Researcher: The target is an antibiotic biosynthesis monooxygenase domain-containing protein from Actinomycetes: MFSRIVSMKIREGARADFLDAISRSAVSSVRDEPGCLRFDVCADRLDPHRFFLYQLYTDDEAAEAHRFTEHFLAMSAAADRFVEPGTQIDYSTDVVFGAS

The starting antibody Fv, numbered sequentially along its heavy (H:) and light (L:) chains, is: VH: QVQLVQSGAEVKKPGASVKVSCKGSGYSSTIRYMHWVRQAPGQRLEWIGEINLNTLLKYYNQKFKGRVTLTVDISASTAYMELSSLRSEDTAVYYCARIETGYFPSYYREVWGQGTLVTVSS VL: DVVMTQSPLSLPVTPGEPASISCRSSQSLKKGSGVALVNWYLQKPGQSPQLLIYGASNRASGVPDRFSGSGSGTDFTLKISRVEAEDVGVYYCMQYGFKSSTFGQGTKVEIK

The two are predicted to dock like this:
Amino acid sequence: MFSRIVSMKIREGARADFLDAISRSAVSSVRDEPGCLRFDVCADRLDPHRFFLYQLYTDDEAAEAHRFTEHFLAMSAAADRFVEPGTQIDYSTDVVFGAS
Amino acid sequence: QVQLVQSGAEVKKPGASVKVSCKGSGYSSTIRYMHWVRQAPGQRLEWIGEINLNTLLKYYNQKFKGRVTLTVDISASTAYMELSSLRSEDTAVYYCARIETGYFPSYYREVWGQGTLVTVSS
Amino acid sequence: DVVMTQSPLSLPVTPGEPASISCRSSQSLKKGSGVALVNWYLQKPGQSPQLLIYGASNRASGVPDRFSGSGSGTDFTLKISRVEAEDVGVYYCMQYGFKSSTFGQGTKVEIK
Repeated sequence: MFSRIVSMKIREGARADFLDAISRSAVSSVRDEPGCLRFDVCADRLDPHRFFLYQLYTDDEAAEAHRFTEHFLAMSAAADRFVEPGTQIDYSTDVVFGAS
Repeated sequence: QVQLVQSGAEVKKPGASVKVSCKGSGYSSTIRYMHWVRQAPGQRLEWIGEINLNTLLKYYNQKFKGRVTLTVDISASTAYMELSSLRSEDTAVYYCARIETGYFPSYYREVWGQGTLVTVSS
Repeated sequence: DVVMTQSPLSLPVTPGEPASISCRSSQSLKKGSGVALVNWYLQKPGQSPQLLIYGASNRASGVPDRFSGSGSGTDFTLKISRVEAEDVGVYYCMQYGFKSSTFGQGTKVEIK
């Protein structure tokens, strides 16, 4: 399994609109992409403008396919309104162990 | 302008293989792709393929019919493009281009190599 | 395969005047309200290509604001509001909306 972890800050005043848009993208991803197993949106407890995305995919091809979906492309088109420039950090990771 | 550093010019005979190197594929906390593009004399740019530098997932132009292999040596921070069964029409300048972006493409940086001339002649 | 068709293929220009280059794809490059996956490049004489515009309309870092891109679906345009002598070279559009990318034929821009 492959996971993507994204950290970013959200522009002042954009938090509510971001959460509305990203939640719809997350629901569509899990519902409509067989290879998208999980899509969490997390907020930092200490910095309310810092968000983390945790996405779990069956493999790296599924993660790449996600980037061509209509719901991803729609969210990407809106991203400049939400994301504070220079704050995004991306991690591409293999799941080496998972406990439940 | 920063450029990726590619290996030097090569002269090959038909039926041989060539392996072009491109230095600058080292680790980053971003999403990175290495594209390979060629340009025959007086011709348009032609896309050869890409390799994801984070996952090693590859895509190839069907035109090359499995003659192309893209690889990365992570320890050497070097990407490679190998083209086999060379023909005279493969004579071209071969470029590497690194794309650096994020999950949301609020930034997009692209840097090209200087080009590597490959000449195929009998 | 997606074919990218540029027009014109040769564009003589006078410095200080506007220029416009079009690019048409054989298939739609946009789904719904998403971004169009088209880049524009300039290859100056004797140099490697350089990115001007990504995602149809976004200027790359360091690219002057006289360059702008627009379009959606199958029709895309690069505009130079006031051509400068340093803008000569071959301009290419490229689609990356599928798992295989394709370039247009190129448009050679030169001073008349």

Modeller: Every structure and binding outcome here is a computed prediction, not a measurement.

Researcher: Is H:glycine 102 to alanine, together with H:tyrosine 103 to isoleucine, harmful or helpful to the complex?

Modeller: Very harmful, by prediction. In CDR-H3, H:Tyr103 lies against the target's Arg4, Val6, Leu53 and Phe72 and hydrogen-bonds to Gln55 and His66, while H:Gly102 only grazes the target. The variant has no reliable pose. Isoleucine lacks the ring and hydroxyl that seem to suit this partly polar pocket, but either edit could be responsible.

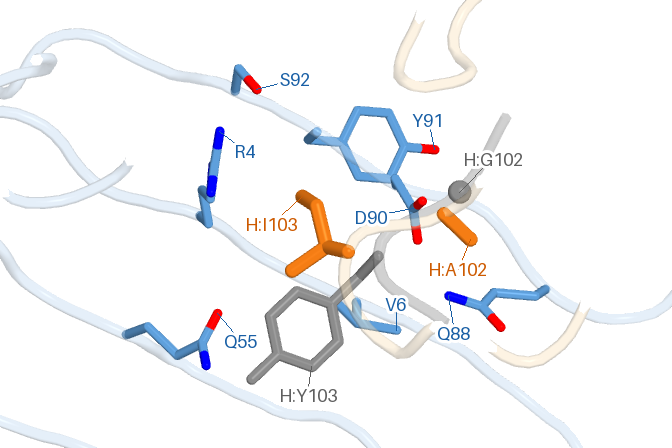
H:tyrosine 103 to isoleucine and H:glycine 102 to alanine, with old side chains gray, new ones orange, and target residues including Arg4, Val6 and Gln55 blue. Here and below, any dashes link polar atoms that lie close in one sampled model; some don't hold up in repeat predictions, and the text doesn't count them.

Researcher: Is H:serine 29 to glutamate, with L:serine 33 to glycine, expected to increase affinity?

Modeller: Yes, a large increase is expected, and this becomes the baseline. In CDR-H1, H:Ser29 shares a backbone hydrogen bond with target Asp90, whereas the longer glutamate rests against Ile89. Position L:33, in CDR-L1, only skims target Ala74 and Ala77 either way. Elsewhere, H:Tyr33 gains a hydrogen bond to target Arg67, and L:Phe98 meets target Glu64 and Ala65. The two edits' contributions cannot be separated.

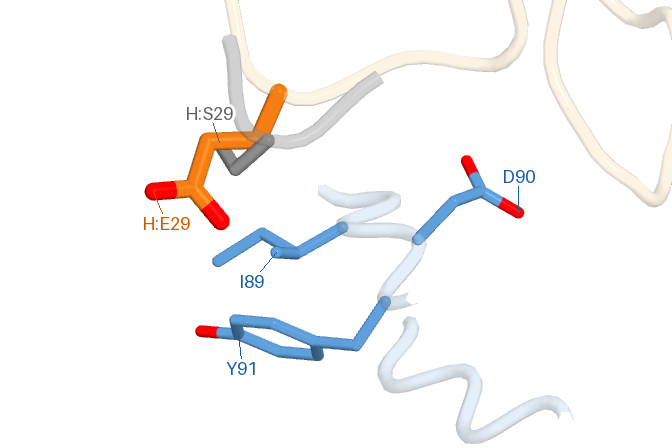
H:serine 29 to glutamate, beside target Ile89, Asp90 and Tyr91.

Researcher: Does H:threonine 101 to tyrosine make that baseline stick better?

Modeller: No, predicted binding is much worse. This CDR-H3 threonine only brushes target Arg67, yet with tyrosine the binder cannot be placed confidently. The contacts don't explain it; perhaps the loop has no room for a ring.

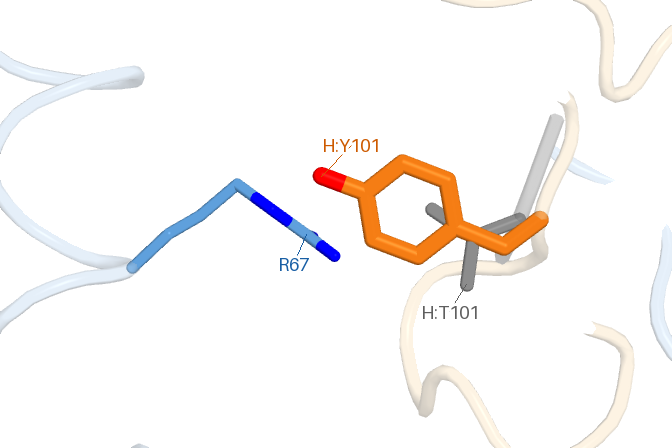
H:threonine 101 to tyrosine, near target Arg67.

Researcher: Would H:leucine 57 to asparagine give a stronger or a weaker candidate?

Modeller: Far weaker, the prediction suggests. H:Leu57 in CDR-H2 leans on target Asp60, Glu61 and Glu64, and the variant has no dependable pose. Acidic side chains still have nonpolar stems, which leucine probably covers better than a polar amide can.

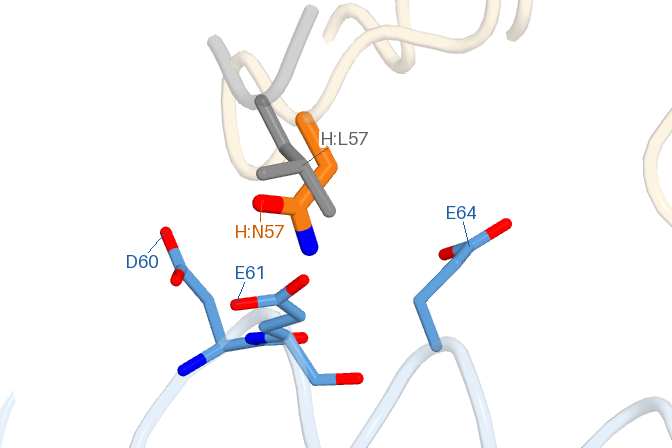
H:leucine 57 to asparagine, with target Asp60, Glu61 and Glu64.

Researcher: Is H:tyrosine 103 to aspartate, plus L:phenylalanine 98 to methionine, likely to gain or lose affinity?

Modeller: It is predicted to lose a great deal. H:Tyr103 fills its pocket, and L:Phe98 in CDR-L3 contacts target Glu64, Ala65 and Phe68. With both rings gone, no convincing complex emerges. Burying a short, charged aspartate is plausibly costly, though this step doesn't isolate it.

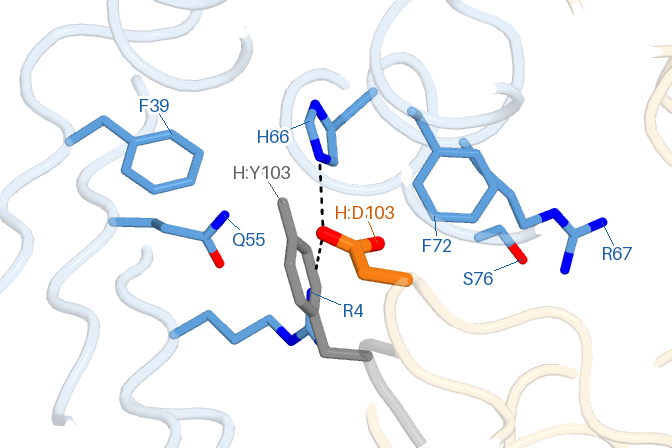
H:tyrosine 103 to aspartate, among target residues including Arg4, Gln55, His66 and Phe72.

Researcher: Does H:proline 105 to serine help or harm the complex?

Modeller: It harms the modelled complex severely. The CDR-H3 proline sits against target Ser76, and serine leaves the pose uncertain. Proline restricts the backbone, so it may hold neighbouring H:Tyr103 and H:Phe104 in position.

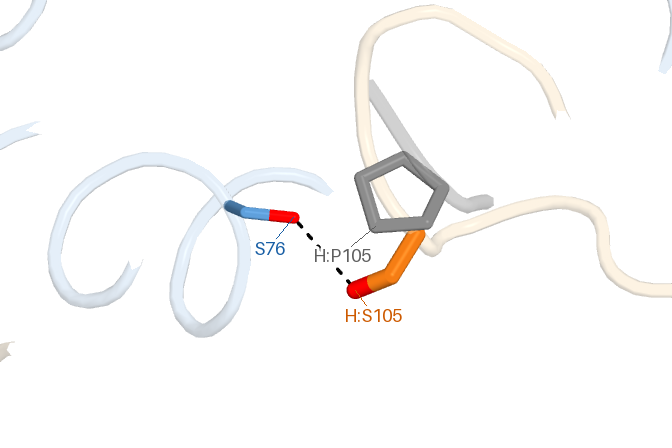
H:proline 105 to serine, next to target Ser76.

Researcher: Should H:glutamate 29 to methionine raise affinity?

Modeller: No, a large decrease is expected. Glutamate's contact with target Ile89 gives way to a faint touch on Asp90. H:Asn52 and H:Tyr59 pick up target Glu64, but H:Ile31 leaves target Arg4, and CDR-H3 loses backbone hydrogen bonds to target Arg67 and Asp90. The cost may come from this wider shift.

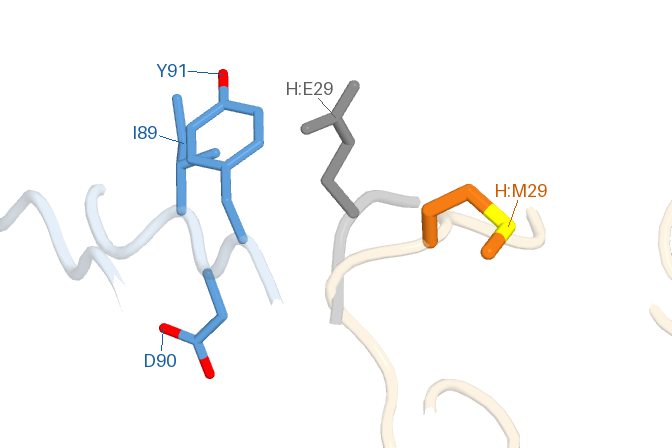
H:glutamate 29 to methionine, with target Ile89, Asp90 and Tyr91.

Researcher: Does the binder hold on better with H:proline 105 to asparagine?

Modeller: No, computed binding is far worse. Asparagine trades the contact with target Ser76 for a hydrogen bond to Arg67. H:Phe104 gains a backbone bond to target Ser76 but leaves Leu53, and L:Lys99 loses its salt bridge to target Glu61. As with serine, the loop probably misses proline's rigidity.

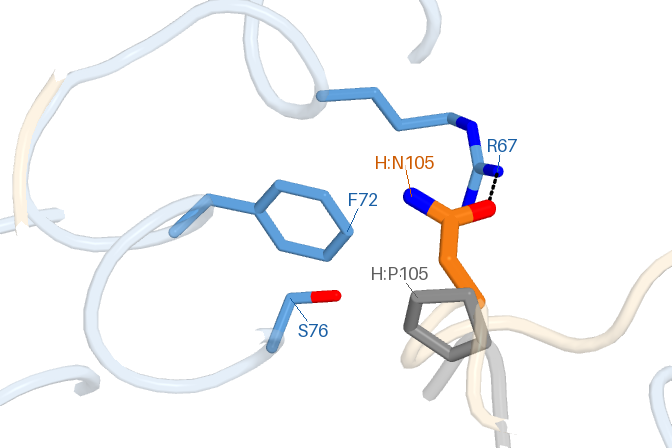
H:proline 105 to asparagine, near target Arg67, Phe72 and Ser76.

Researcher: Would H:glycine 102 to tyrosine make a stronger or a weaker binder?

Modeller: Much weaker, as modelled. The backbone bond to target Arg67 survives, and the ring reaches Gln88. Although H:Phe104 and L:Lys31 gain contacts, H:Phe104 loses target Leu53, H:Tyr33 its bond to target Arg67, and L:Phe98 target Glu64. Bulk here seems to unsettle the surrounding fit.

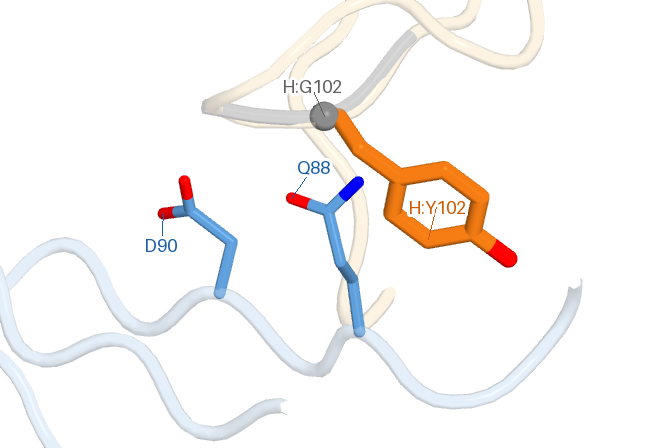
H:glycine 102 to tyrosine, beside target Gln88 and Asp90.

Researcher: Assess whether H:glutamate 29 to arginine, with H:proline 105 to asparagine, gains or loses affinity.

Modeller: A loss is predicted. Arginine keeps target Ile89 and adds Tyr91 and a backbone bond to Asp90. H:Asn105 again bonds to target Arg67, and H:Phe104 again loses target Leu53. The drop is milder than with asparagine alone, which suggests that arginine compensates somewhat and that H:29 needn't be acidic.

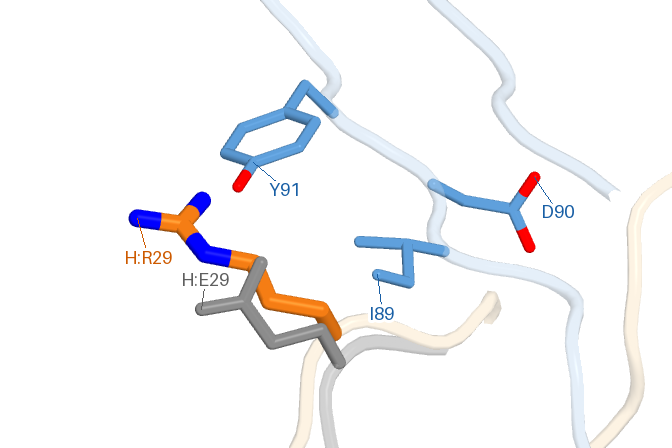
H:glutamate 29 to arginine, alongside target Ile89, Asp90 and Tyr91.

Researcher: Is H:asparagine 52 to proline, paired with L:glycine 97 to leucine, helpful or harmful?

Modeller: Strongly harmful in the prediction. In CDR-H2, proline presses on target Glu64, which asparagine hardly reached, while H:Leu57 loses that contact. Position L:97 in CDR-L3 only grazes target Phe68 before and after. H:Glu50 no longer sits near the like charge of target Glu64, which ought to help, so the contacts explain little. Either edit might strain its loop.

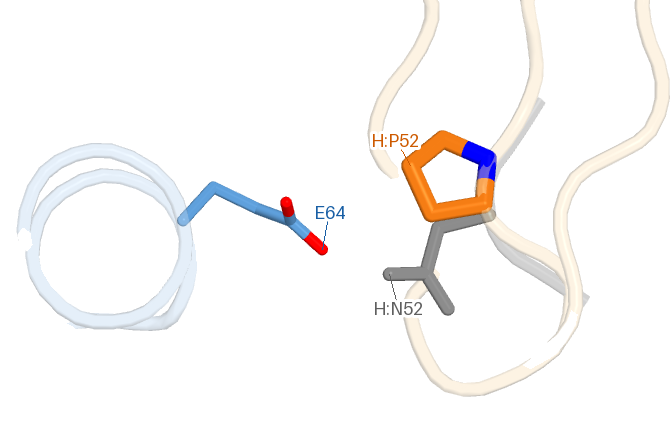
H:asparagine 52 to proline, next to target Glu64.

Researcher: Is an increase in affinity expected from H:threonine 55 to serine?

Modeller: No, a steep decrease is expected. This CDR-H2 threonine nestles against target Phe2 and Asp60, and serine yields no trustworthy pose. Only a methyl group is removed, so it presumably supports the packing or the loop's shape.

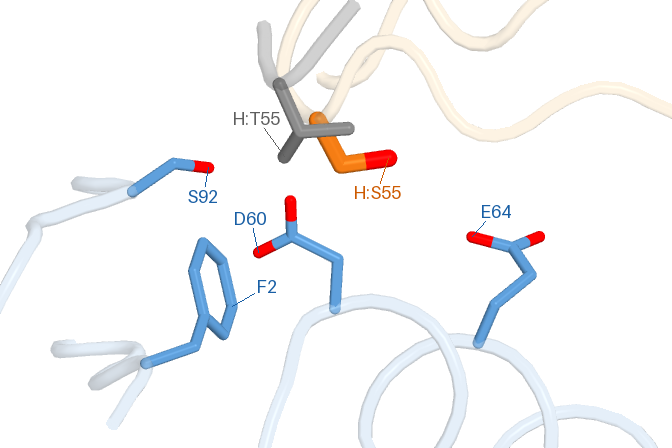
H:threonine 55 to serine, with target Phe2, Asp60, Glu64 and Ser92.

Researcher: Does L:lysine 30 to tyrosine make the binder stick better?

Modeller: No, predicted binding is worse. The CDR-L1 lysine lightly touches target Phe68 and Leu73, while tyrosine finds no consistent partner. L:Lys31 gains target Leu73, but L:Phe98 loses target Glu64 and Ala65, and H:Tyr33 its bond to target Arg67. The ring apparently offers nothing in return.

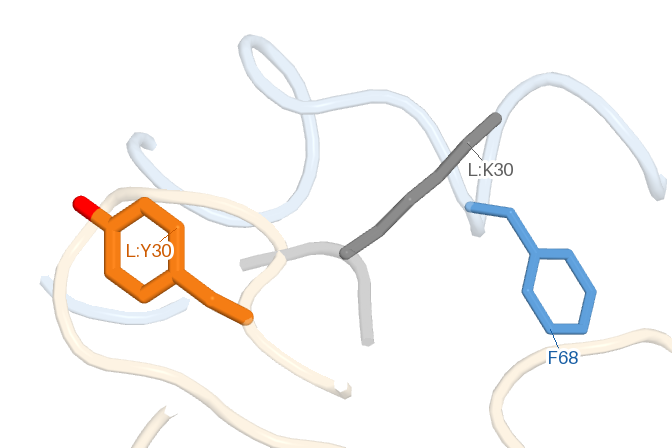
L:lysine 30 to tyrosine, near target Phe68.

Researcher: Would L:glycine 34 to leucine be a stronger or a weaker candidate?

Modeller: Stronger, by prediction, and it becomes the baseline. The CDR-L1 glycine has no lasting contact, whereas leucine settles on target Phe68 and Thr69. L:Val35 moves from target Ala77 to Glu70 and Leu73 and forms a backbone hydrogen bond with Phe68. The new nonpolar cover and backbone pairing seem to outweigh L:Leu37 leaving target Phe68 and H:Tyr33 losing target Arg67.

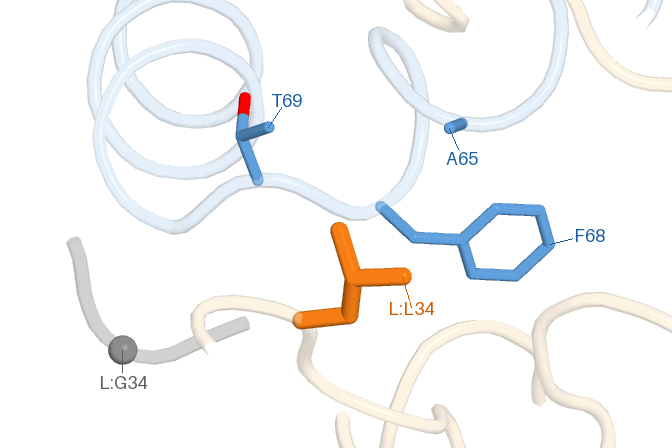
L:glycine 34 to leucine, with the old binder laid onto the new pose, by target Ala65, Phe68 and Thr69.

Researcher: Is affinity likely to rise or fall with L:leucine 34 to isoleucine and L:valine 35 to alanine?

Modeller: It is predicted to fall. Isoleucine meets target Ala77 instead of Phe68 and Thr69. Alanine loses the backbone bond and scarcely reaches target Leu73, and CDR-H3 loses backbone bonds to target Arg67. Isoleucine's branching near the backbone or alanine's smaller size could be reseating the loop.

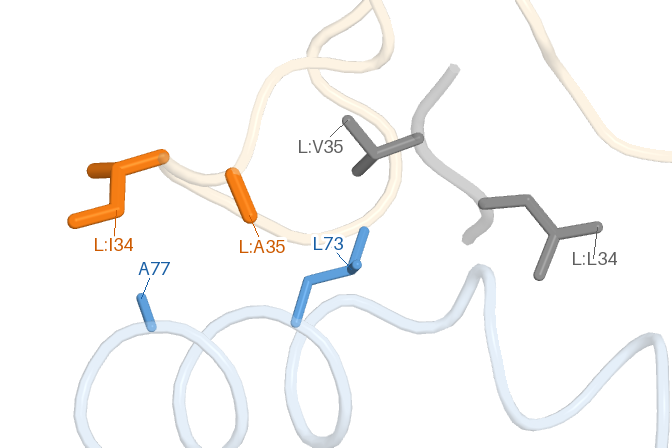
L:leucine 34 to isoleucine and L:valine 35 to alanine, with the old binder laid onto the new pose, by target Leu73 and Ala77.

Researcher: Which design is best overall?

Modeller: The one carrying H:serine 29 to glutamate, L:serine 33 to glycine and L:glycine 34 to leucine. It has a confidently modelled interface and is predicted to bind far better than the start: VH: QVQLVQSGAEVKKPGASVKVSCKGSGYSETIRYMHWVRQAPGQRLEWIGEINLNTLLKYYNQKFKGRVTLTVDISASTAYMELSSLRSEDTAVYYCARIETGYFPSYYREVWGQGTLVTVSS VL: DVVMTQSPLSLPVTPGEPASISCRSSQSLKKGGLVALVNWYLQKPGQSPQLLIYGASNRASGVPDRFSGSGSGTDFTLKISRVEAEDVGVYYCMQYGFKSSTFGQGTKVEIK

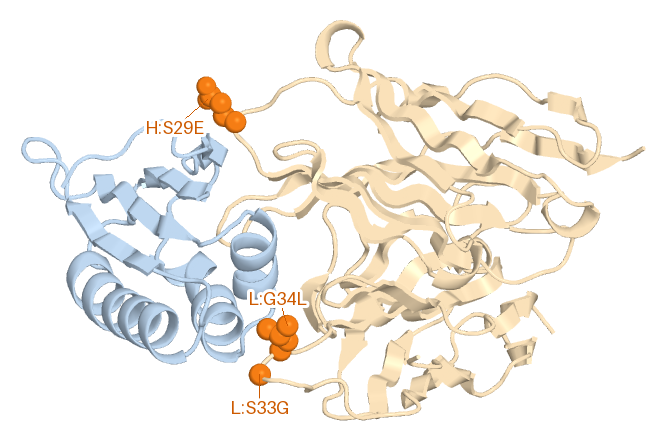
The whole final complex, with the target pale blue, the binder pale orange, and side chains that differ from the start as orange spheres.

Researcher: What does this target want from a binder?

Modeller: The predictions favor an aromatic CDR-H3 core: H:Tyr103 bonding to target Gln55 and His66, and H:Phe104 against target Met8, Met75 and Ala79. Around it, they prefer small residues at H:101 and H:102 and proline at H:105.

Along the target's acidic stretch from Asp60 to Glu64, they favor packing by H:Leu57 and L:Phe98, with H:Thr55 on nearby target Phe2. At the edges, they prefer a long, polar side chain at H:29 beside target Ile89, and L:Leu34 with L:Val35 at target Phe68.

They disfavor crowding or loosening CDR-H3, trimming the CDR-H2 side chains, methionine at H:29 and tyrosine at L:30. A new contact seems worthwhile only when the core keeps its fit.